Scientist: The target is a type II toxin-antitoxin system RelE/ParE family toxin from Rhodobacterales: MPHLRLTRAARTDLREIYAYTYVEWGEQQADSYLDGLEQAMDRVAKGSATIRPLQSKHPNMLKLKQGRHLIVLRETGDDQILVVRVLHERMDIDAHLGGQ

The starting antibody Fv, numbered sequentially along each chain, is: VH: DVQLQESGPSLVKPSQTLSLTCSVTGDSIKNADWSWIRKFPGNRLEYMGYVLRQIFFFYNPSLKSRISITRDTSKNQYYLDLNSVTTEDTATYYCANYYAAYWGQGTLVTVSA VL: DIVLTQSPATLSVTPGNSVSLSCRASQSDVLYAHWYQQKSHESPRLLIKFGPGLSSGIPSRFSGSGSGTDFTLSINSVETEDFGMYFCQQDNSDPPTFGGGTKLEIK

A model of the two together, with the target as the first chain:
């Protein structure tokens, strides 16, 4: 069963991605793009995704690229994974993770 | 076309568990995000909770200790359980996709002794 | 929770006239409002998603606007099929919340 949780910020990130895509590209593209992000998170929960260390000021952060976004993760113990943020690949990751 | 249909009891006694089923046709519940919403007498709507695919469940904090949303992907169904109901839980219950573009017909549940 | 206050509670209008329905959020971090129509004995119907975004199949006489705390649904040249309840909704902050509704009725 899934061991994946999302922070409030990550859920807000997903809503803003959907809203932006909906306004720019329409409902079908927004649905398809969000589906891709959620499928990637499902693969993480099932242990079938290849996740990489994130080079950032915050220790123990991991990343998974999907489309134009990075799914930023951390392991929280007891085989749980936390989705911390979903950020556009061009964003300053440290700024959005509460760095300076 | 995606269609949603609620089913379950129309009358539940106080202190019992309200159990409802949302049957989905036209798409797999693995591929979409789903929610439960209820409408009280007097036209007040309350968002009860949602499911992001198979990975995350959100419950409204006002209901957190009483609400459970589960699913059976082989039957393509979502379930709502609301424990310890009172007459204040009398409402029309809807299942809908997360962005609420598709709604079920709604099912009126009355909580009465 | 974010409270959405809709006004007026009831709006009587002659078909052909235009109307505006107000939705005010209790906090300024609401980015978008969504709007639903519900006719008697029917399920809610999505009209407007994300402020200006019309839902598929919705007539262009419906439009949404606003930001921050003040959101508006406008209906140009109201038709007889438009009478019913209208609800605004936010989902920027959990839990998603709805306004109390505006009843649009024939004068």
């Amino acid at each position: 069963m899934p061991h994946l949780r999302l922070t409030r910020a990550a859920r807000t990130d997903l809503r803003e991605i959907y809203a932006y895509t909906y306004v720019e590209w329409g409902e079908q593209q927004a649905d398809s793009y969000l589906d891709g992000l959620e499928q990637a998170m499902d693969r993480v929960a099932k242990g079938s995704a290849t996740i990489r260390p994130l080079q950032s000021k915050h220790p123990n952060m991991l990343k998974l690229k999907q489309g134009r976004h990075l799914i930023v993760l951390r392991e929280t113990g007891d085989d749980q994974i936390l989705v911390v943020r979903v950020l556009h690949e061009r964003m300053d990751i440290d700024a959005h993770l509460g760095g300076q | 076309d995606v269609q949603l249909q609620e089913s379950g009891p129309s009358l539940v006694k106080p202190s019992q568990t309200l159990s409802l089923t949302c049957s989905v046709t036209g798409d797999s519940i693995k591929n979409a995000d789903w929610s439960w919403i209820r409408k009280f007498p007097g036209n007040r709507l309350e968002y009860m909770g949602y499911v992001l695919r198979q990975i995350f469940f959100f419950y409204n904090p006002s209901l957190k200790s009483r609400i459970s949303i589960t699913r059976d992907t082989s039957k393509n169904q979502y379930y709502l359980d609301l424990n310890s109901v009172t007459t204040e839980d009398t409402a029309t219950y809807y299942c809908a996709n997360y962005y609420a573009a598709y709604w079920g017909q709604g099912t009126l549940v009355t909580v009465s002794a | 929770d974010i409270v959405l206050t809709q006004s007026p509670a009831t709006l009587s209008v002659t078909p052909g006239n235009s109307v505006s329905l107000s939705c005010r959020a209790s906090q300024s971090d609401v980015l978008y409002a969504h709007w639903y129509q519900q006719k008697s004995h029917e399920s809610p119907r999505l009209l407007i998603k994300f402020g200006p975004g019309l839902s598929s199949g919705i007539p262009s006489r419906f439009s949404g606007s606003g930001s921050g705390t003040d959101f508006t649904l406008s209906i140009n040249s109201v038709e007889t099929e438009d009478f019913g309840m209208y609800f605004c909704q936010q989902d920027n902050s959990d839990p998603p919340t709805f306004g109390g509704g505006t009843k649009l009725e024939i004068k």

Colleague: Every structure and binding effect here is a computational prediction, not a measurement.

Scientist: Would H:Ile55Val + L:Asn92Glu disrupt binding?

Colleague: Yes, severely in the prediction, with no reliable pose. Binder residues carry H: or L:, and target residues have no prefix. H:Ile55, in CDR-H2, packs against Leu4, Met41 and Asp42, while L:Asn92, in CDR-L3, grazes Thr12, Arg15 and Glu16. Valine may fall short, or glutamate may repel Glu16.

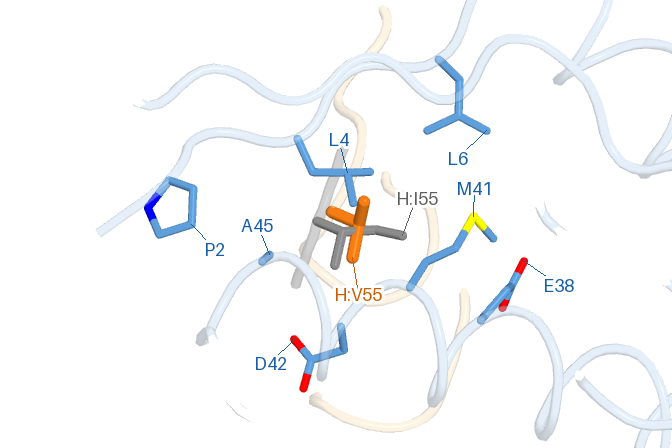
H:Ile55Val near target Leu4, Met41 and Asp42, with the old side chain gray, the new orange and the target blue. In every panel, a dashed line is a polar contact in that particular model; the description keeps to bonds found in a majority of the models.

Scientist: Is H:Phe56Asp + H:Tyr99His a tighter or looser binder?

Colleague: Much tighter, by prediction, so it becomes the working design. H:Asp56 keeps phenylalanine's contact with Leu6 and turns packing on Arg11 into a salt bridge. H:His99, in CDR-H3, keeps Tyr18 but loses Leu34. H:Arg53 also gains a salt bridge to Asp42. Charge pairing plausibly helps, though neither mutation is isolated.

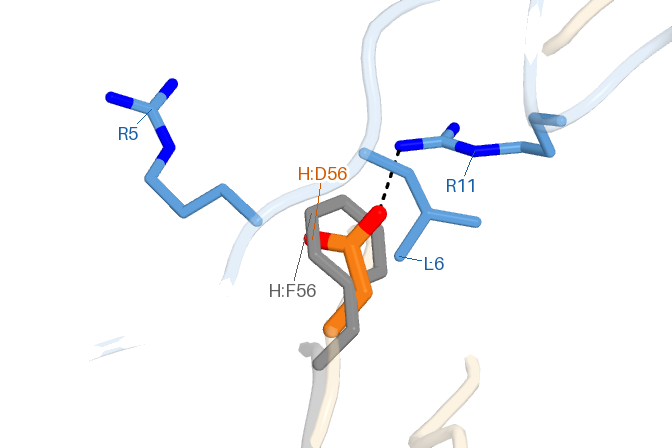
H:Phe56Asp with target Arg5, Leu6 and Arg11.

Scientist: Does H:Asn31Lys + H:Ala32Gly do anything to binding?

Colleague: Yes, it is predicted to weaken it. H:Asn31 brushes Asp35 and Asp42, but lysine only skims Asp35, forming no salt bridge. Neither residue at H:32 makes steady contact, so glycine may simply loosen CDR-H1.

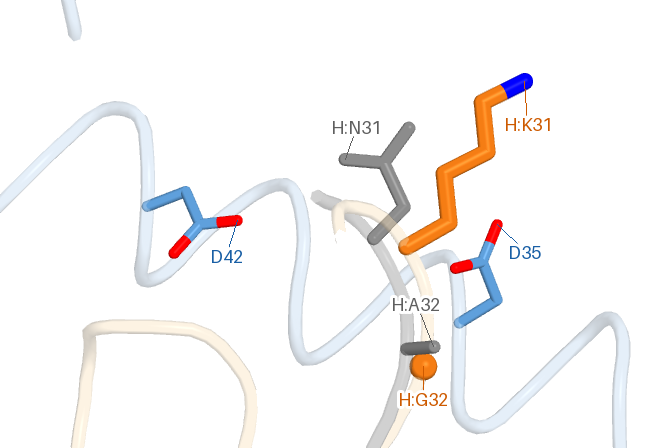
H:Asn31Lys + H:Ala32Gly with target Asp35 and Asp42.

Scientist: I'm worried H:Phe58Lys + L:Tyr32Leu might wreck binding. Should I be?

Colleague: Yes, predicted binding is far worse, and the pose is uncertain. L:Tyr32, in CDR-L1, rests on Ala19, while H:Phe58 has no lasting target contact. Either ring might support its loop, but I can't separate them.

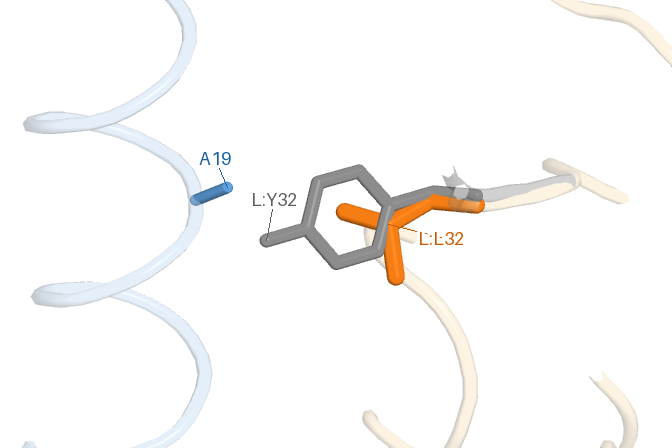
L:Tyr32Leu, overlaid on the earlier pose, with target Ala19.

Scientist: Quick check on H:Gln54Asp + L:Ser55Tyr: gain, loss or wash?

Colleague: A predicted gain, and both join the working design. In CDR-L2, serine hardly reaches Tyr22 and Glu27, whereas tyrosine packs against Glu27 and hydrogen-bonds to it. H:54 goes from no steady contact to grazing Pro2. H:Asp56 adds a backbone hydrogen bond with Leu6, though H:Arg53 loses its Asp42 bridge. Tyrosine's reach may help, but the pair shares the credit.

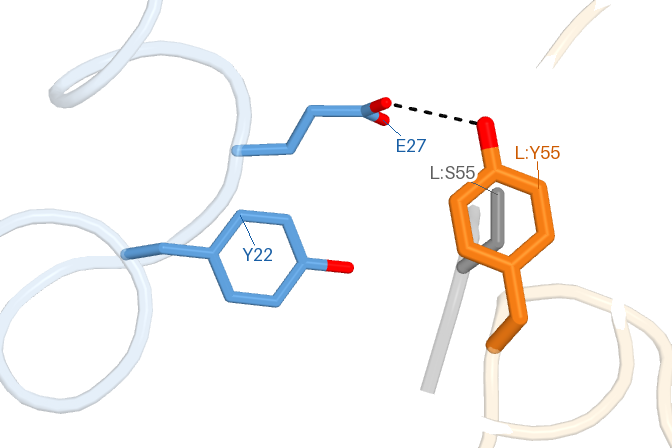
L:Ser55Tyr with target Tyr22 and Glu27.

Scientist: What outcome is expected for H:Asp33Tyr + H:Tyr98Asn?

Colleague: Likely much impaired. H:Asp33 sits near the like-charged Glu38, and tyrosine removes that pairing but only brushes Leu14 and Glu38. Meanwhile, shortening H:Tyr98 forfeits its hydrogen bond to Arg15, which may contribute.

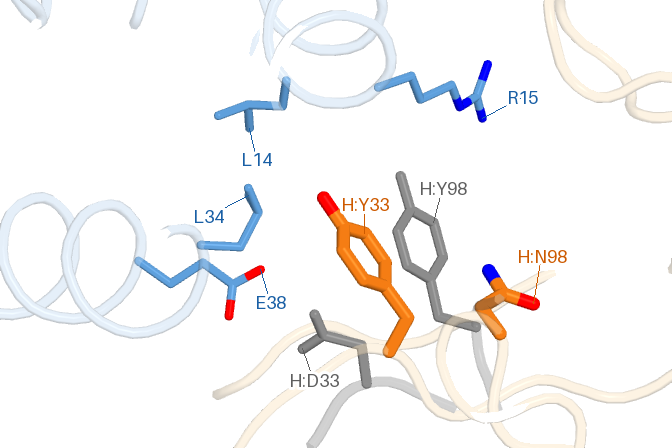
H:Asp33Tyr + H:Tyr98Asn with target Leu14, Arg15, Leu34 and Glu38.

Scientist: Would H:Asp33Lys alone disrupt binding?

Colleague: Yes, it is modelled as weaker. Lysine forms a salt bridge with Glu38, but H:Arg53 loses its own, and H:Tyr50 loses its hydrogen bond and packing with Arg11. The new bridge seems to cost more than it brings.

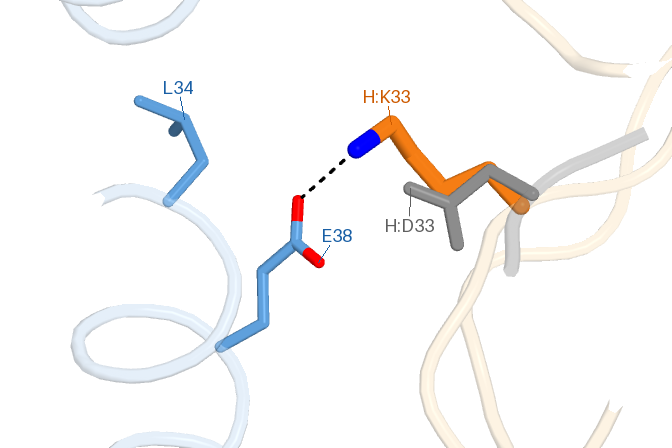
H:Asp33Lys with target Leu34 and Glu38.

Scientist: Against the working design, is L:Gly53Tyr tighter or looser?

Colleague: Looser, in the prediction. Glycine makes no steady contact. Tyrosine reaches Val23, but L:Phe50 loses its hold there, so one ring may merely displace another.

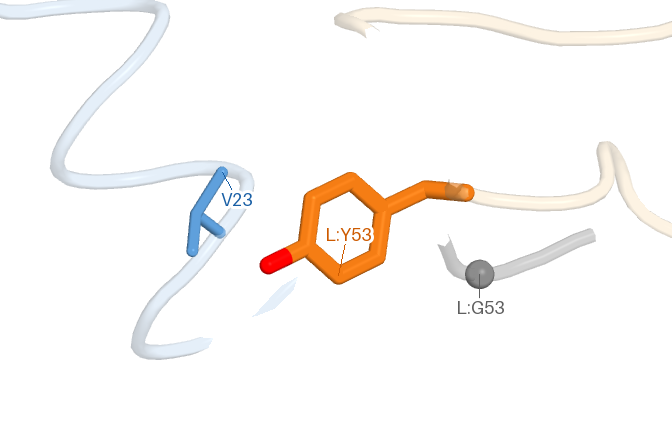
L:Gly53Tyr with target Val23.

Scientist: Does H:Phe57Trp + L:Phe50Val affect binding at all?

Colleague: Yes, predicted binding drops sharply and the pose shifts. L:Phe50 covers Tyr18, Ala19, Tyr22 and Val23, while valine holds none of them. H:57 trades a glancing contact with Arg11 for one with Arg5. I suspect the uncovered hydrophobic patch, though the mutations come together.

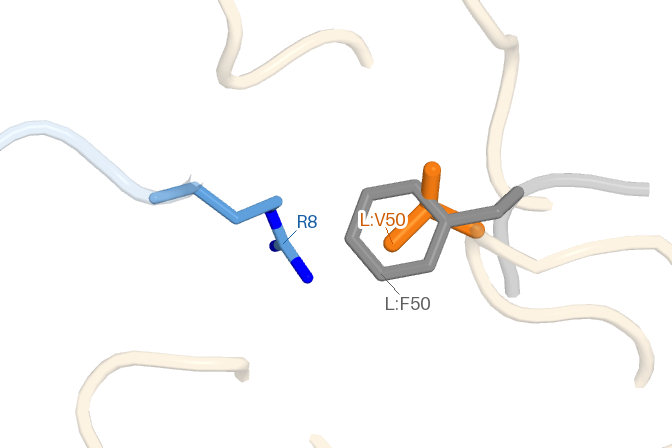
L:Phe50Val, with the old binder overlaid on the new pose and target Arg8 drawn.

Scientist: Should I worry about L:Tyr55Leu + L:Asn92Gly?

Colleague: Yes, binding is predicted to worsen. Leucine cannot hydrogen-bond to Glu27 and only skims Tyr22, while glycine keeps just a faint contact with Arg15. The hydrogen bonds from H:Tyr50 to Arg11 and H:Tyr98 to Arg15 also vanish, so the cost may be spread across the interface.

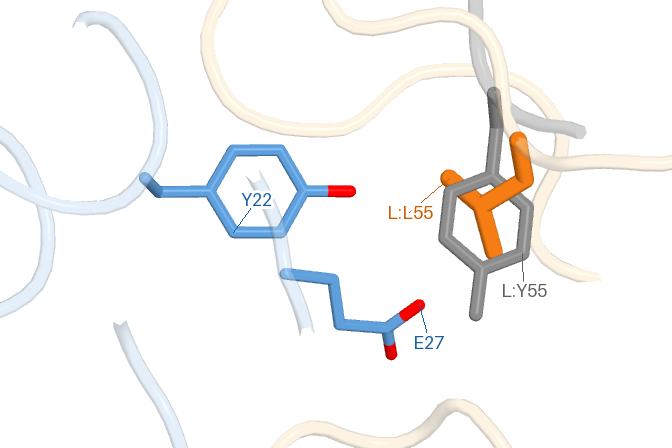
L:Tyr55Leu with target Tyr22 and Glu27.

Scientist: H:Leu52Gly + H:Ile55Gln: gain, loss or wash?

Colleague: A large predicted loss, without a trustworthy pose. H:Leu52 only grazes Glu38, but H:Ile55 lies against Leu4, Glu38 and Met41. Polar glutamine may suit that largely greasy spot poorly, and glycine may slacken CDR-H2.

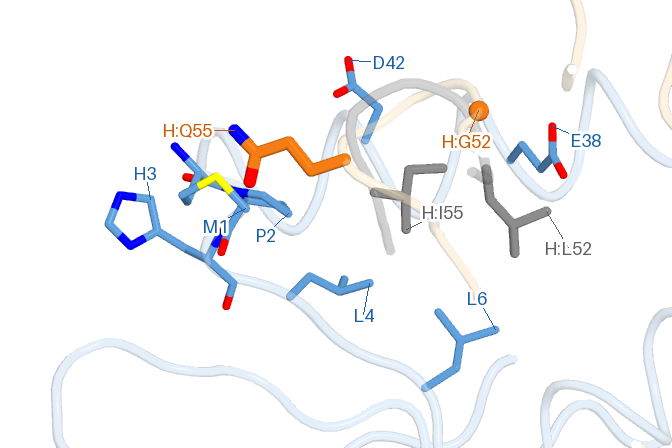
H:Leu52Gly + H:Ile55Gln, overlaid on the earlier pose, near target Leu4, Glu38 and Asp42.

Scientist: Give me the expected outcome of H:His99Val.

Colleague: Likely impaired. Both residues pack on Tyr18, and L:Asp91 even gains a salt bridge to Arg15. The contacts don't explain this loss.

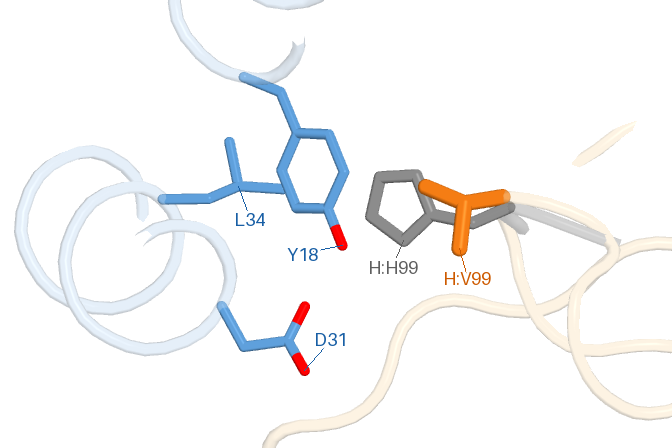
H:His99Val with target Tyr18, Asp31 and Leu34.

Scientist: Would H:Asp33Trp + L:Pro96Val disrupt binding?

Colleague: Yes, heavily, according to the prediction. Tryptophan hydrogen-bonds to Glu38, but as with lysine, H:Arg53 loses that salt bridge and H:Tyr50 lets go of Arg11. L:96 also loses its slight touch on Arg15. Every replacement for H:Asp33 so far is larger, so crowding is plausible.

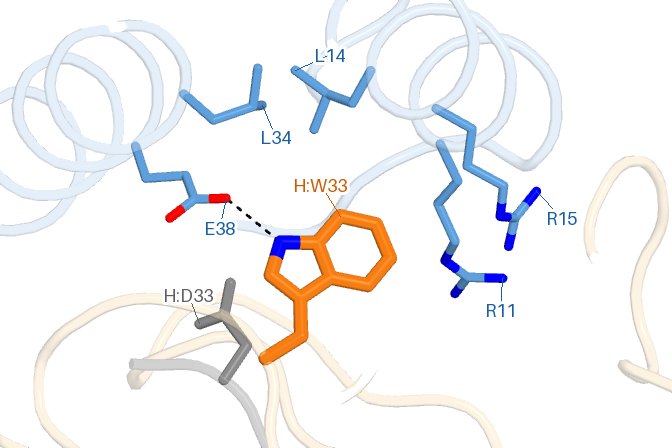
H:Asp33Trp with target Arg11, Arg15, Leu34 and Glu38.

Scientist: Is L:Asn92Leu tighter or looser?

Colleague: Predicted tighter, making it the working design, even though H:Tyr50 stops packing on Arg11. Where asparagine only brushes the helix, leucine settles against Thr12 and Glu16, probably using their nonpolar carbons. Glutamate and glycine offer less hydrophobic surface, though each came with another mutation.

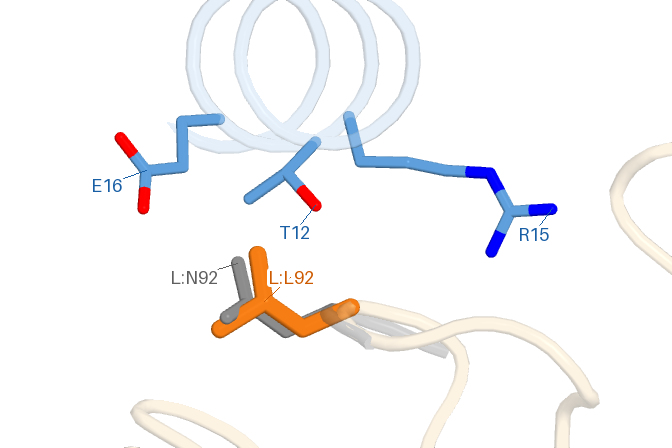
L:Asn92Leu with target Thr12, Arg15 and Glu16.

Scientist: On this background, does L:Gly53Tyr do anything?

Colleague: Yes, it again weakens predicted binding. Tyrosine adds packing on Val23, and this time L:Phe50 keeps its contact, so displacement can't account for both results. Perhaps the loop needs glycine's backbone freedom.

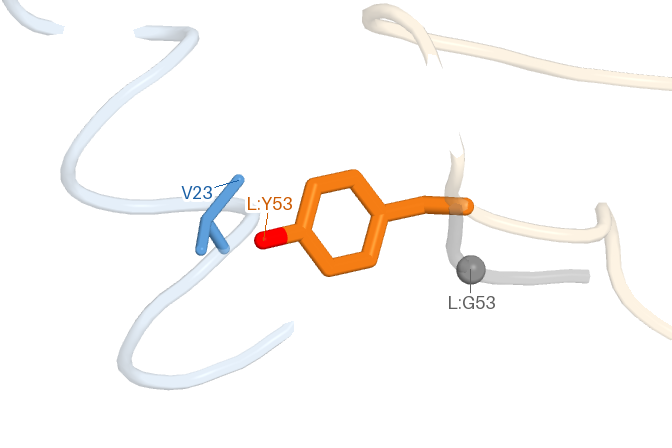
L:Gly53Tyr with target Val23.

Scientist: Might H:Tyr98Gln + L:Ser93Asp wreck binding?

Colleague: Some loss is predicted. H:Tyr98 packs on Arg15 and hydrogen-bonds to it, whereas glutamine only grazes Arg15 and Leu34. L:93, previously without steady contact, gains a salt bridge to Arg8, but L:Leu92 slips off Thr12. The bridge apparently can't make up for those losses.

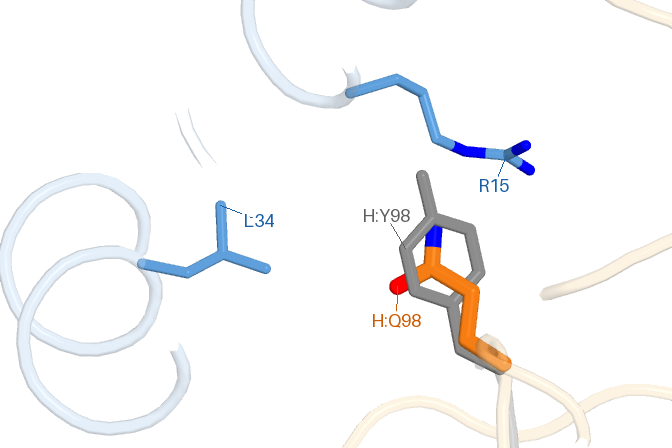
H:Tyr98Gln with target Arg15 and Leu34.

Scientist: Which design comes out best overall?

Colleague: The one carrying H:Gln54Asp + H:Phe56Asp + H:Tyr99His + L:Ser55Tyr + L:Asn92Leu. It is predicted to bind far better than the start, with a confidently modelled interface: VH: DVQLQESGPSLVKPSQTLSLTCSVTGDSIKNADWSWIRKFPGNRLEYMGYVLRDIDFFYNPSLKSRISITRDTSKNQYYLDLNSVTTEDTATYYCANYHAAYWGQGTLVTVSA VL: DIVLTQSPATLSVTPGNSVSLSCRASQSDVLYAHWYQQKSHESPRLLIKFGPGLYSGIPSRFSGSGSGTDFTLSINSVETEDFGMYFCQQDLSDPPTFGGGTKLEIK

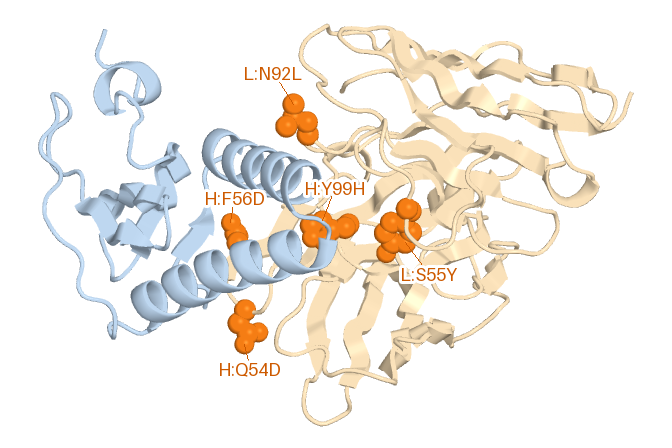
The final complex, with the target pale blue, the binder pale orange and side chains differing from the start as orange spheres.

Scientist: So what does this target want from a binder?

Colleague: The predictions favor acidic and hydrogen-bonding partners for its arginines: H:Asp56 and H:Tyr50 for Arg11, and H:Tyr98, L:Asp94 and the L:Asp91 backbone for Arg15. Its acidic residues take H:Arg53 at Asp35 and Glu38, and L:Tyr55 at Glu27.

They also favor rings over the patch from Tyr18 to Val23, supplied by L:Phe50, L:Tyr32 and H:His99, and branched hydrophobic side chains at H:Ile55, against Met41, and L:Leu92, against Thr12 and Glu16. Only L:Leu92 is isolated as an improvement in a single step.

They argue against enlarging H:Asp33 despite its like-charged neighbor, putting tyrosine at L:53, or putting valine at H:99. Variants that shrink H:Ile55 or make it polar, or that remove the rings at L:32, L:50, L:55 or H:98, also fare worse, though always alongside another mutation. A new contact is no sure gain, especially when established ones give way.